# Designing a minibinder for a PBS lyase HEAT repeat protein

The target is a PBS lyase HEAT domain protein repeat-containing protein from the TACK group.

Target sequence: MLSPTMSTVNIPDEFDKIIKAMPLEERFLKLEEIFKTSKDESERWDAVWLAGEIPVEVGLKGPLFEKTTDLFAWVLKNDDNDVVRHEVCYQIAARNMRRIIPELAYAANYDPSPLVRHEATECLMIIRATDQIDAMKRSCQDENESVRNTAELVLKRMRRYKSKFNAESEWVSI

Starting binder: SRRIDRILRLLREAIDNNDRDAALRILAISRLTPDEMRELVEIAIESGEERLAREALRYMERRGLDPEAAEELREELEEAFD

The two are predicted to dock like this:
Amino acid sequence: MLSPTMSTVNIPDEFDKIIKAMPLEERFLKLEEIFKTSKDESERWDAVWLAGEIPVEVGLKGPLFEKTTDLFAWVLKNDDNDVVRHEVCYQIAARNMRRIIPELAYAANYDPSPLVRHEATECLMIIRATDQIDAMKRSCQDENESVRNTAELVLKRMRRYKSKFNAESEWVSI
Amino acid sequence: SRRIDRILRLLREAIDNNDRDAALRILAISRLTPDEMRELVEIAIESGEERLAREALRYMERRGLDPEAAEELREELEEAFD
């Protein structure tokens, strides 16, 4: 009798191969279906990483990049599993999805999971969300120590980014 | 390989947060094979990450993932962090 663990082991690798063989538009639609209908958080977790490859394949621009950006904003707001939401934050920053920085900042402050709040806060630094200083300040007051410590480093880094940018632009006036 | 790198990053975050329940959710969601679980534990031992190694090995033991390997890893873990 096969254990559930042995059966599960083979399914993820086969699933990844099947998805990656699809043309990109069909791949996106399948992954969107998984996020919106699958009750299996392991399948949705794999789907985050598979969907995150679409932006890379299309060069971080264009219709599929924007659709994937919208999908990740939706998943971040709607998925009930904090590991899935955490991985979406990672993908948003890694793929430079700047249009949904407000959604990332909201997660940094208000996600119920400290795992997600910590990742979203760090991702604001990675994506250089210099317009989210107030969100970073709010994370400095987080109930979770790890989130507070990360927020302090993020805020320090963002202030240096803004200071360096302002100094450079002072010489470009006129 | 790549799945292991994702899980290691997540586990390190959960351990740093002192969040054992998150670590267990991360291990469960990963669906690592017995061989991947062995590799995960070995990596944690080799890198000196005692809390991560103990949590991952305990998970492997509780789930019955390759009991013979788990016994060997338990001996390695106790020797490394003794």
């Amino acid at each position: 009798m096969l254990s559930p663990t042995m059966s599960t082991v083979n399914i993820p690798d086969e699933f990844d191969k099947i998805i990656k063989a699809m043309p990109l538009e069909e791949r996106f639609l399948k992954l969107e279906e998984i996020f919106k209908t699958s009750k299996d958080e392991s399948e949705r977790w794999d789907a985050v990483w598979l969907a995150g490859e679409i932006p890379v394949e299309v060069g971080l621009k264009g219709p599929l990049f924007e659709k994937t950006t919208d999908l990740f904003a939706w998943v971040l707001k709607n998925d009930d599993n904090d590991v899935v939401r955490h991985e979406v934050c990672y993908q948003i920053a890694a793929r430079n999805m700047r249009r949904i920085i407000p959604e990332l900042a909201y997660a940094a402050n208000y996600d119920p999971s400290p795992l997600v709040r910590h990742e979203a806060t760090e991702c604001l630094m990675i994506i250089r969300a210099t317009d989210q200083i107030d969100a970073m300040k709010r994370s400095c007051q987080d109930e979770n120590e790890s989130v507070r410590n990360t927020a302090e480093l993020v805020l320090k880094r963002m202030r240096r980014y803004k200071s360096k940018f302002n100094a450079e632009s002072e010489w470009v006036s006129i | 390989s790549r799945r292991i790198d994702r899980i290691l990053r997540l586990l390190r975050e959960a351990i740093d947060n002192n969040d054992r329940d998150a670590a267990l959710r991360i291990l469960a969601i990963s669906r690592l094979t017995p061989d991947e679980m062995r590799e995960l534990v070995e990596i944690a031992i080799e890198s000196g990450e005692e809390r991560l190694a103990r949590e991952a090995l305990r998970y492997m033991e509780r789930r019955g993932l390759d009991p013979e390997a788990a016994e060997e890893l338990r001996e390695e873990l106790e020797e490394a962090f003794d």

All structures and outcomes described here are computed predictions, and none has been checked by experiment.

## Round 1: R6L

R6L is predicted to diminish binding sharply. In the binder's first helix, Arg6 lies against the target's Trp45 and Trp49. Leucine still touches both rings, but binder Arg9 loses its salt bridge to target Glu87 and its contact with Tyr90. Hydrophobic contact alone seems insufficient, perhaps because arginine's long, charged side chain suits aromatic faces bordered by acidic residues.

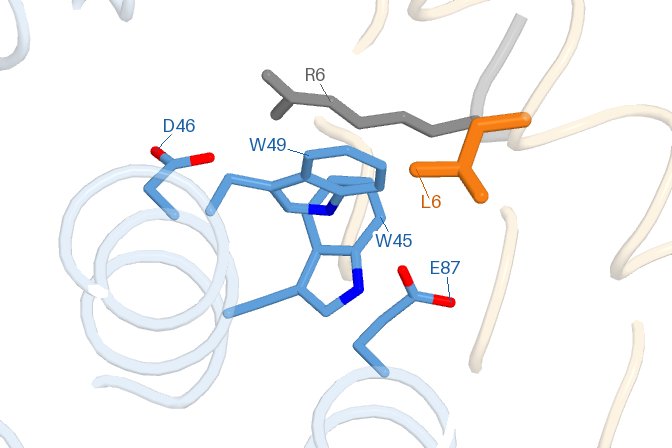
R6L beside target Trp45, Asp46, Trp49 and Glu87, with the old side chain gray, the new one orange and target residues blue. Throughout, dashed lines are the polar contacts of just the one model drawn; the text goes by what most predictions agree on, which may be fewer bonds.

## Round 2: R6L/N17S

With R6L/N17S, the modelled interface deteriorates badly. Leu6 again meets both tryptophans. Farther along the helix, Ser17 gives up asparagine's hydrogen bond to target Ser146, and binder Leu10 loses contact with target Glu87. Since R6L is very costly by itself, we learn little about the serine.

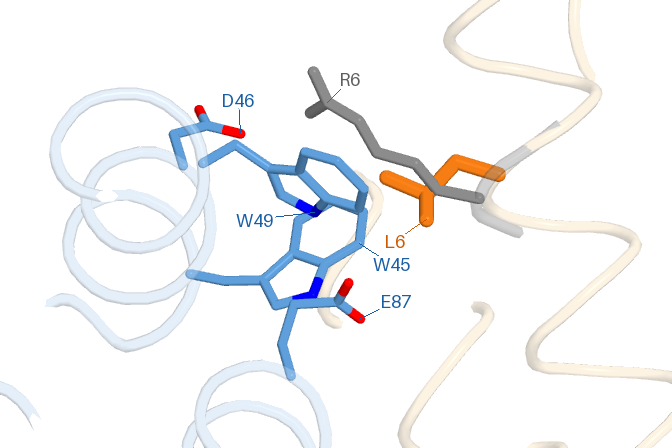
R6L with target Trp45, Asp46, Trp49 and Glu87.

## Round 3: T33N

T33N ranks level with the reference, still the starting design. Neither threonine nor asparagine at this binder loop position makes lasting contact with the target, which fits the indifference.

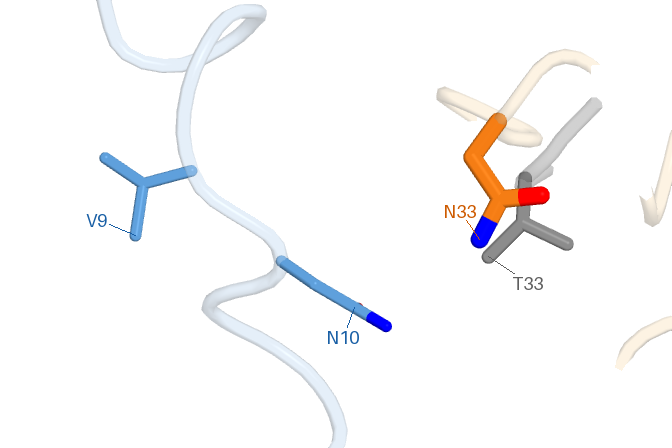
T33N near target Val9 and Asn10.

## Round 4: I7G

I7G is expected to be a much weaker binder. Ile7 rests against target Trp45, and glycine has no side chain to put there. New contacts, from binder Arg6 to target Asp46 and binder Ser30 to Trp45, do not compensate. Glycine also favors helices poorly, so a loosened first helix may matter more than the missing contact.

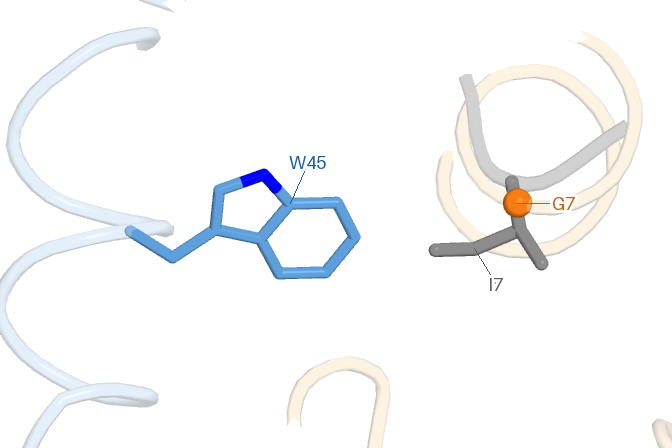
I7G next to target Trp45.

## Round 5: R9H/R31K

R9H/R31K is inferior by the score. Binder Arg9 forms salt bridges with target Glu87 and Glu119 and leans on Tyr90; the shorter, mostly neutral histidine keeps none of this. In the binder's loop, Lys31 preserves the salt bridge to target Asp40 but drops a hydrogen bond to Ser42. Position 9 is the likelier culprit, though the pair does not isolate it.

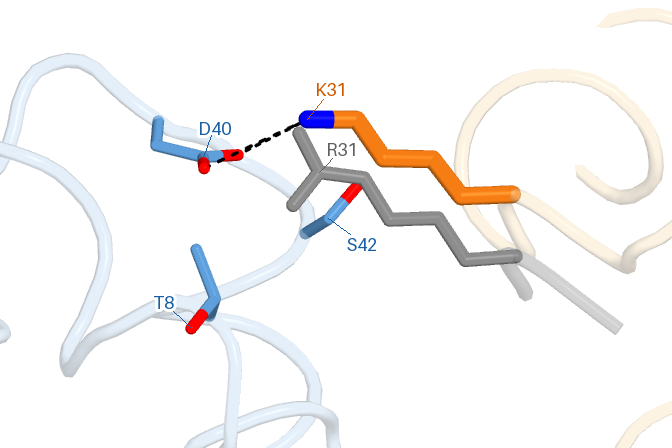
R31K with target Thr8, Asp40 and Ser42.

## Round 6: I29M/R31A

I29M/R31A ranks far worse. In the reference, Ile29 of the second helix nestles among target Glu41, Ser42, Trp45 and Val83, while binder Arg31 pairs with target Asp40. Methionine changes the shape of the first anchor and alanine removes the charge of the second. The mutant cannot be placed reliably on the target, so contacts cannot apportion the blame.

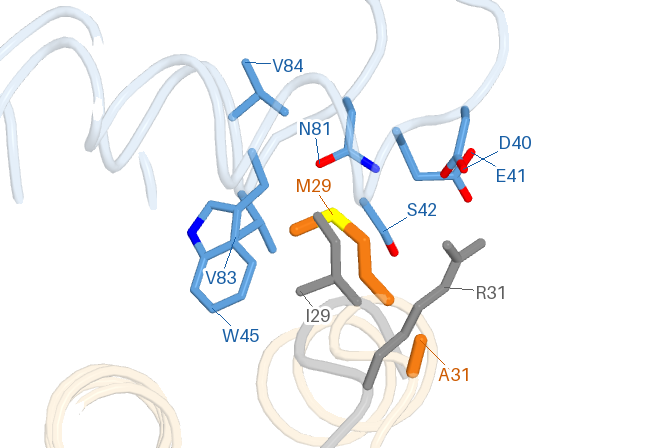
I29M/R31A with target residues including Asp40, Ser42, Trp45 and Val83.

## Round 7: E13Q/A14Y

A large drop in predicted binding follows E13Q/A14Y. Binder Glu13 hydrogen-bonds to target His86, whereas glutamine only grazes it. Tyr14 reaches target Leu115, which alanine did not. Either the lost bond or the difficulty of fitting a bulky ring could be responsible.

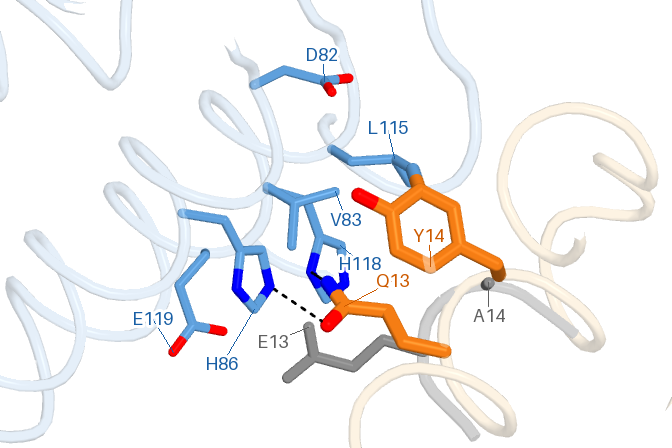
E13Q/A14Y with target residues including His86, Leu115, His118 and Glu119.

## Round 8: I29S

The modelled interface deteriorates greatly with I29S. Ser29 still touches target Trp45 and Val83 and gains a hydrogen bond to Asn81, but loses Glu41 and Ser42, including the backbone hydrogen bond to the latter. Binder Arg6, Arg9 and Arg31 also shed contacts. A small polar group probably cannot fill this partly hydrophobic site.

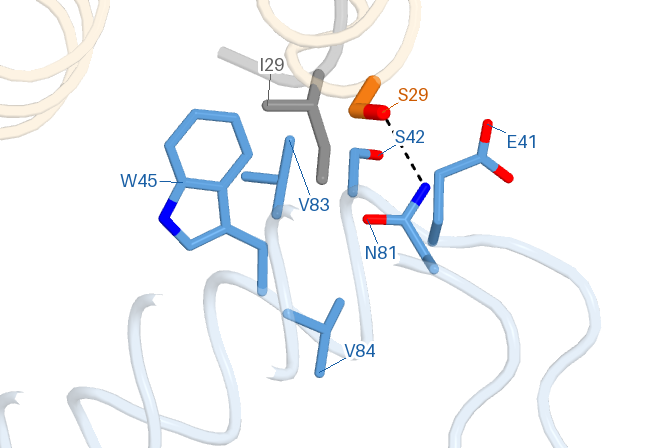
I29S among target Glu41, Ser42, Trp45, Asn81, Val83 and Val84.

## Round 9: I29T

I29T, too, is far inferior by the score. Threonine is branched like isoleucine and retains target Glu41, Trp45 and Val83, yet it also trades Ser42 for a hydrogen bond to Asn81. Binder Arg6 again slips off Trp45, and gains elsewhere do not rescue the design. Branching is apparently not enough without isoleucine's nonpolar bulk.

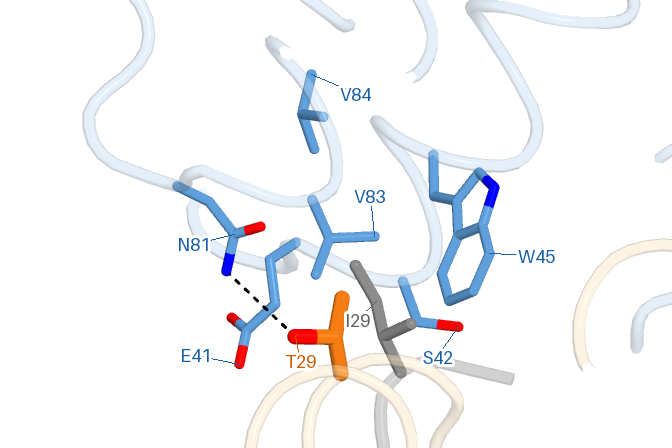
I29T among target Glu41, Ser42, Trp45, Asn81, Val83 and Val84.

## Round 10: N17V

N17V is predicted to boost binding. At the end of the first helix, valine exchanges asparagine's hydrogen bond to target Ser146 for contact with Pro114 and His118, and its backbone bonds to Asn144. Binder Asp16 now hydrogen-bonds to His118 and, through backbone, to Ser146. A compact hydrophobic group seems to seat the helix tip against the two rings while its neighbor takes over the polar work. This design becomes the reference.

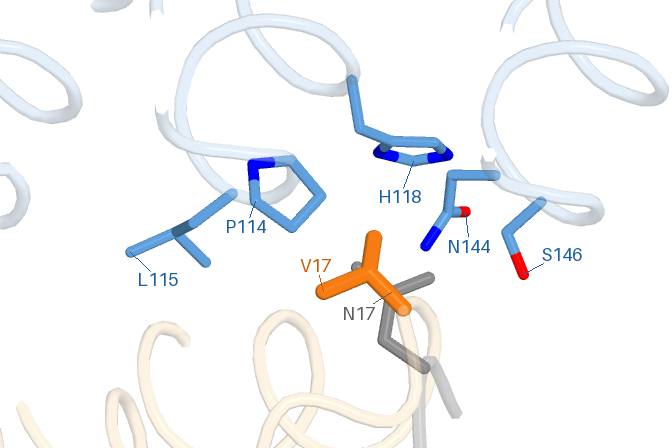
N17V with target Pro114, Leu115, His118, Asn144 and Ser146.

## Round 11: T33Y

T33Y leaves predicted binding essentially unchanged, and the N17V reference stays. The larger tyrosine extends from the binder's loop but only brushes target Asn10 and Ile11, apparently too lightly to matter.

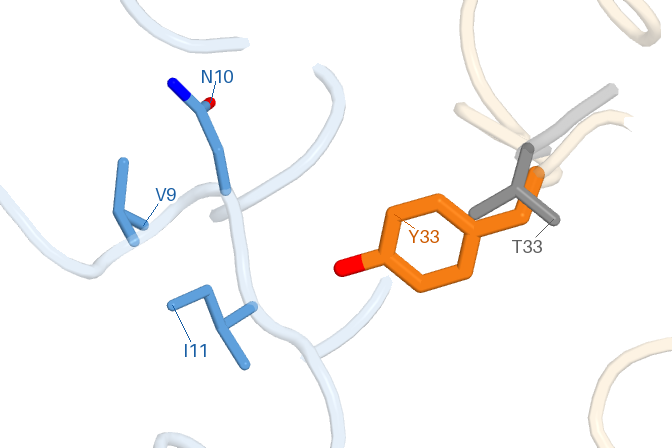
T33Y near target Val9, Asn10 and Ile11.

## Round 12: L10M/D19F

L10M/D19F is expected to be a weaker binder. In the reference, binder Leu10 contacts target Trp45, Val83, His86 and Glu87; methionine keeps only Trp45 and His86. In the binder's loop, Phe19 removes a negative charge near target Asp82 and spreads over Pro114, Leu115, Asn144 and Ser146, but binder Asp16 loses its hydrogen bonds. The added surface may not repay those losses, and neither mutation can be blamed individually.

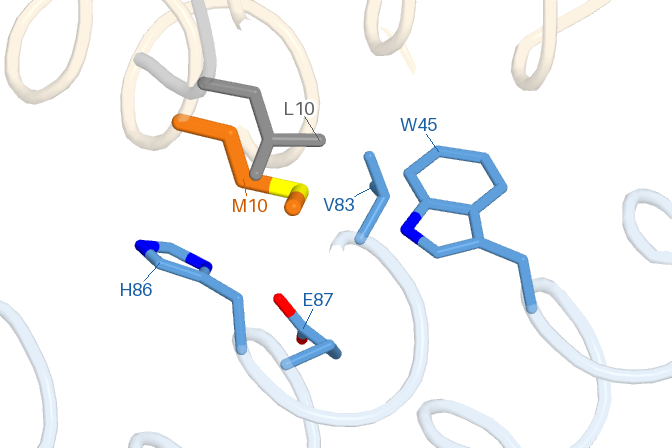
L10M with target Trp45, Val83, His86 and Glu87.

## Round 13: I26A/P34A

With I26A/P34A, the modelled interface improves. Trimming Ile26 in the second helix nearly removes its contact with target Val83, while binder Ala22 now reaches target Leu115. Position 34, in the third helix, stays clear of the target. The smaller residue 26 may let the second helix settle closer, or replacing proline may relax the fold; the pair cannot tell us which. Both mutations join N17V in the reference.

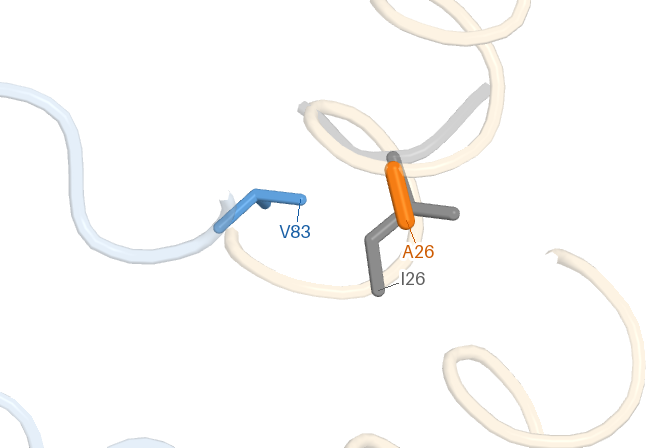
I26A beside target Val83.

## Round 14: T33N

On the new reference, T33N ranks neither better nor worse. Binder residue 33 again has no persistent partner, and an added contact between binder Arg25 and target Asp82 brings no evident benefit.

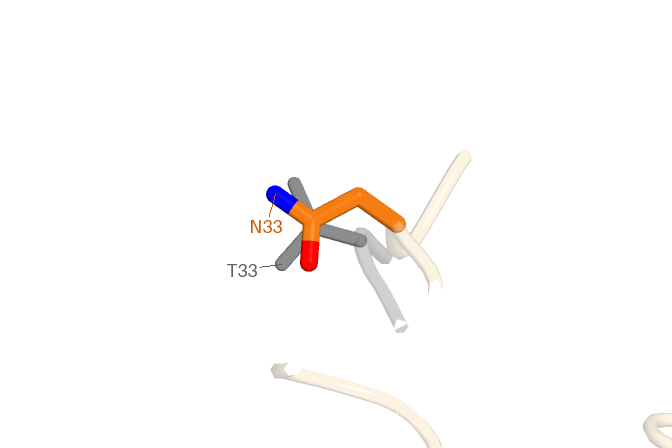
T33N, with no target residue close enough to draw.

## Round 15: E13S/R31K

E13S/R31K is comparable to the reference by the score and is not kept. Ser13 preserves the hydrogen bond to target His86 without placing a negative charge near Glu119 and Glu122, and binder Arg9 regains its salt bridge to target Glu87. Lys31 still pairs with target Asp40. This tolerance strengthens the suspicion that R9H caused the loss in round 5.

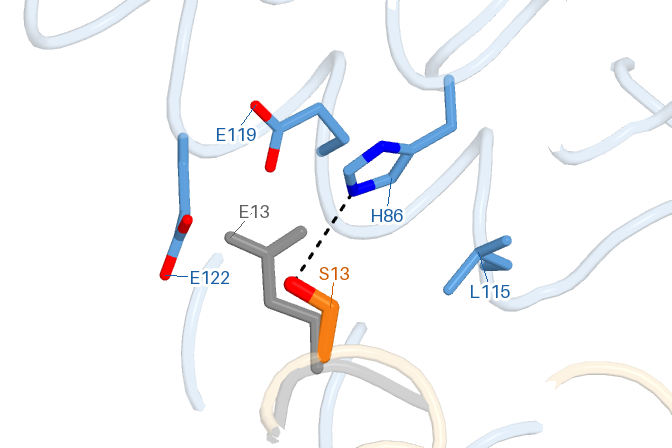
E13S with target His86, Leu115, Glu119 and Glu122.

## Round 16: E71A

E71A makes no appreciable difference to predicted binding. The position lies in the binder's fifth helix, where neither glutamate nor alanine engages the target.

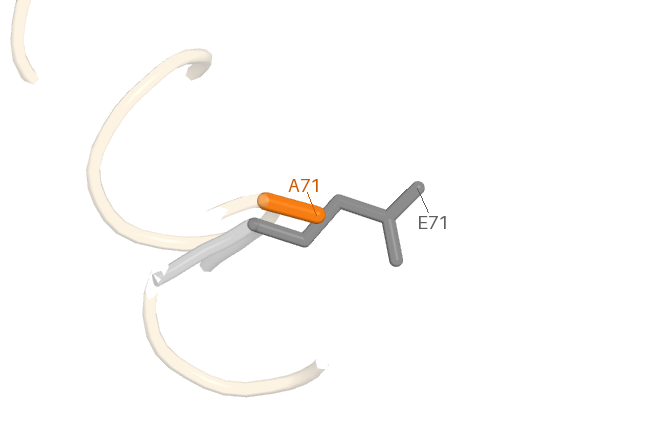
E71A, with no target residue within drawing range.

## Round 17: R20L

The modelled interface holds steady with R20L. Neither side chain at this position in the second helix contacts the target consistently. Binder Ala22 loses target Leu115 at no clear cost, so that contact alone probably does not explain round 13.

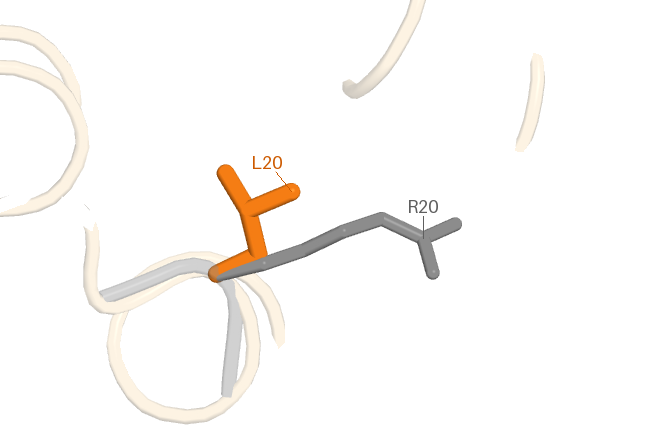
R20L, with no target residue nearby to show.

## Round 18: I7L/E13D

I7L/E13D ranks about the same as the reference and is not adopted. Asp13 keeps the hydrogen bond to target His86. Binder Leu7 and Arg3 both lose touch with target Trp45, while binder Arg2 gains a salt bridge to target Glu53 and binder Asp16 a hydrogen bond to Ser146. Compensation is possible, but the result suggests that glycine's cost in round 4 went beyond a lost contact.

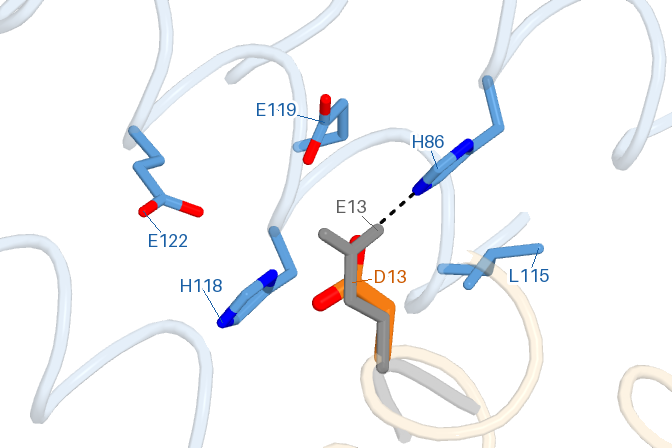
E13D with target His86, Leu115, His118, Glu119 and Glu122.

## The best design

The best design carries N17V/I26A/P34A. It ranks better than the start, and its interface is predicted with confidence.

Final binder: SRRIDRILRLLREAIDVNDRDAALRALAISRLTADEMRELVEIAIESGEERLAREALRYMERRGLDPEAAEELREELEEAFD

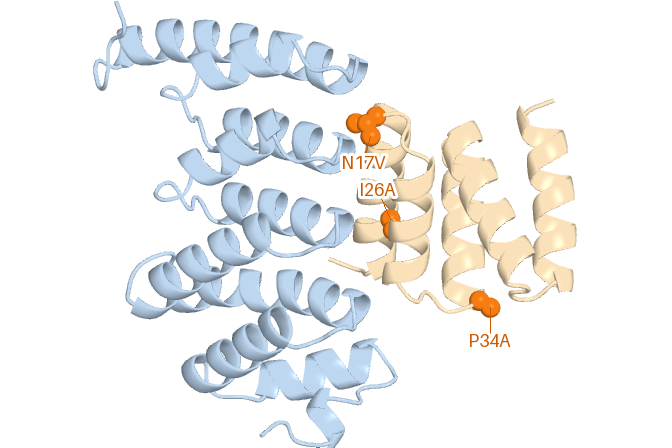
The final complex, with the target pale blue, the binder pale orange and side chains that differ from the start as orange spheres.

## What this target wants

The predictions favor a binder that surrounds target Trp45 and Val83 with well-fitted side chains. Binder position 29 wants isoleucine's nonpolar bulk, and position 6 prefers arginine to leucine against Trp45 and Trp49. Leu10 appears worth keeping, while position 7 seems to accept isoleucine or leucine. At the helix tip, valine at 17 suits target Pro114 and His118, supported by hydrogen bonds from binder Asp16.

Positive charges meet the target's acidic residues: binder Arg3 pairs with Asp46, Arg9 with Glu119, Arg25 with Asp82, and arginine or lysine at 31 with Asp40. Position 13 appears to need a hydrogen bond to target His86, which glutamate, aspartate and serine all supply. Alanines at binder positions 26 and 34 are favored as a pair, while the changes tried at 20, 33 and 71 matter little.

The models argue against small polar residues at 29, leucine at 6 and glycine at 7. They also caution against bulky aromatics at 14 or 19 and against removing the charge at 9 or 31, though each of those changes was seen only alongside another mutation.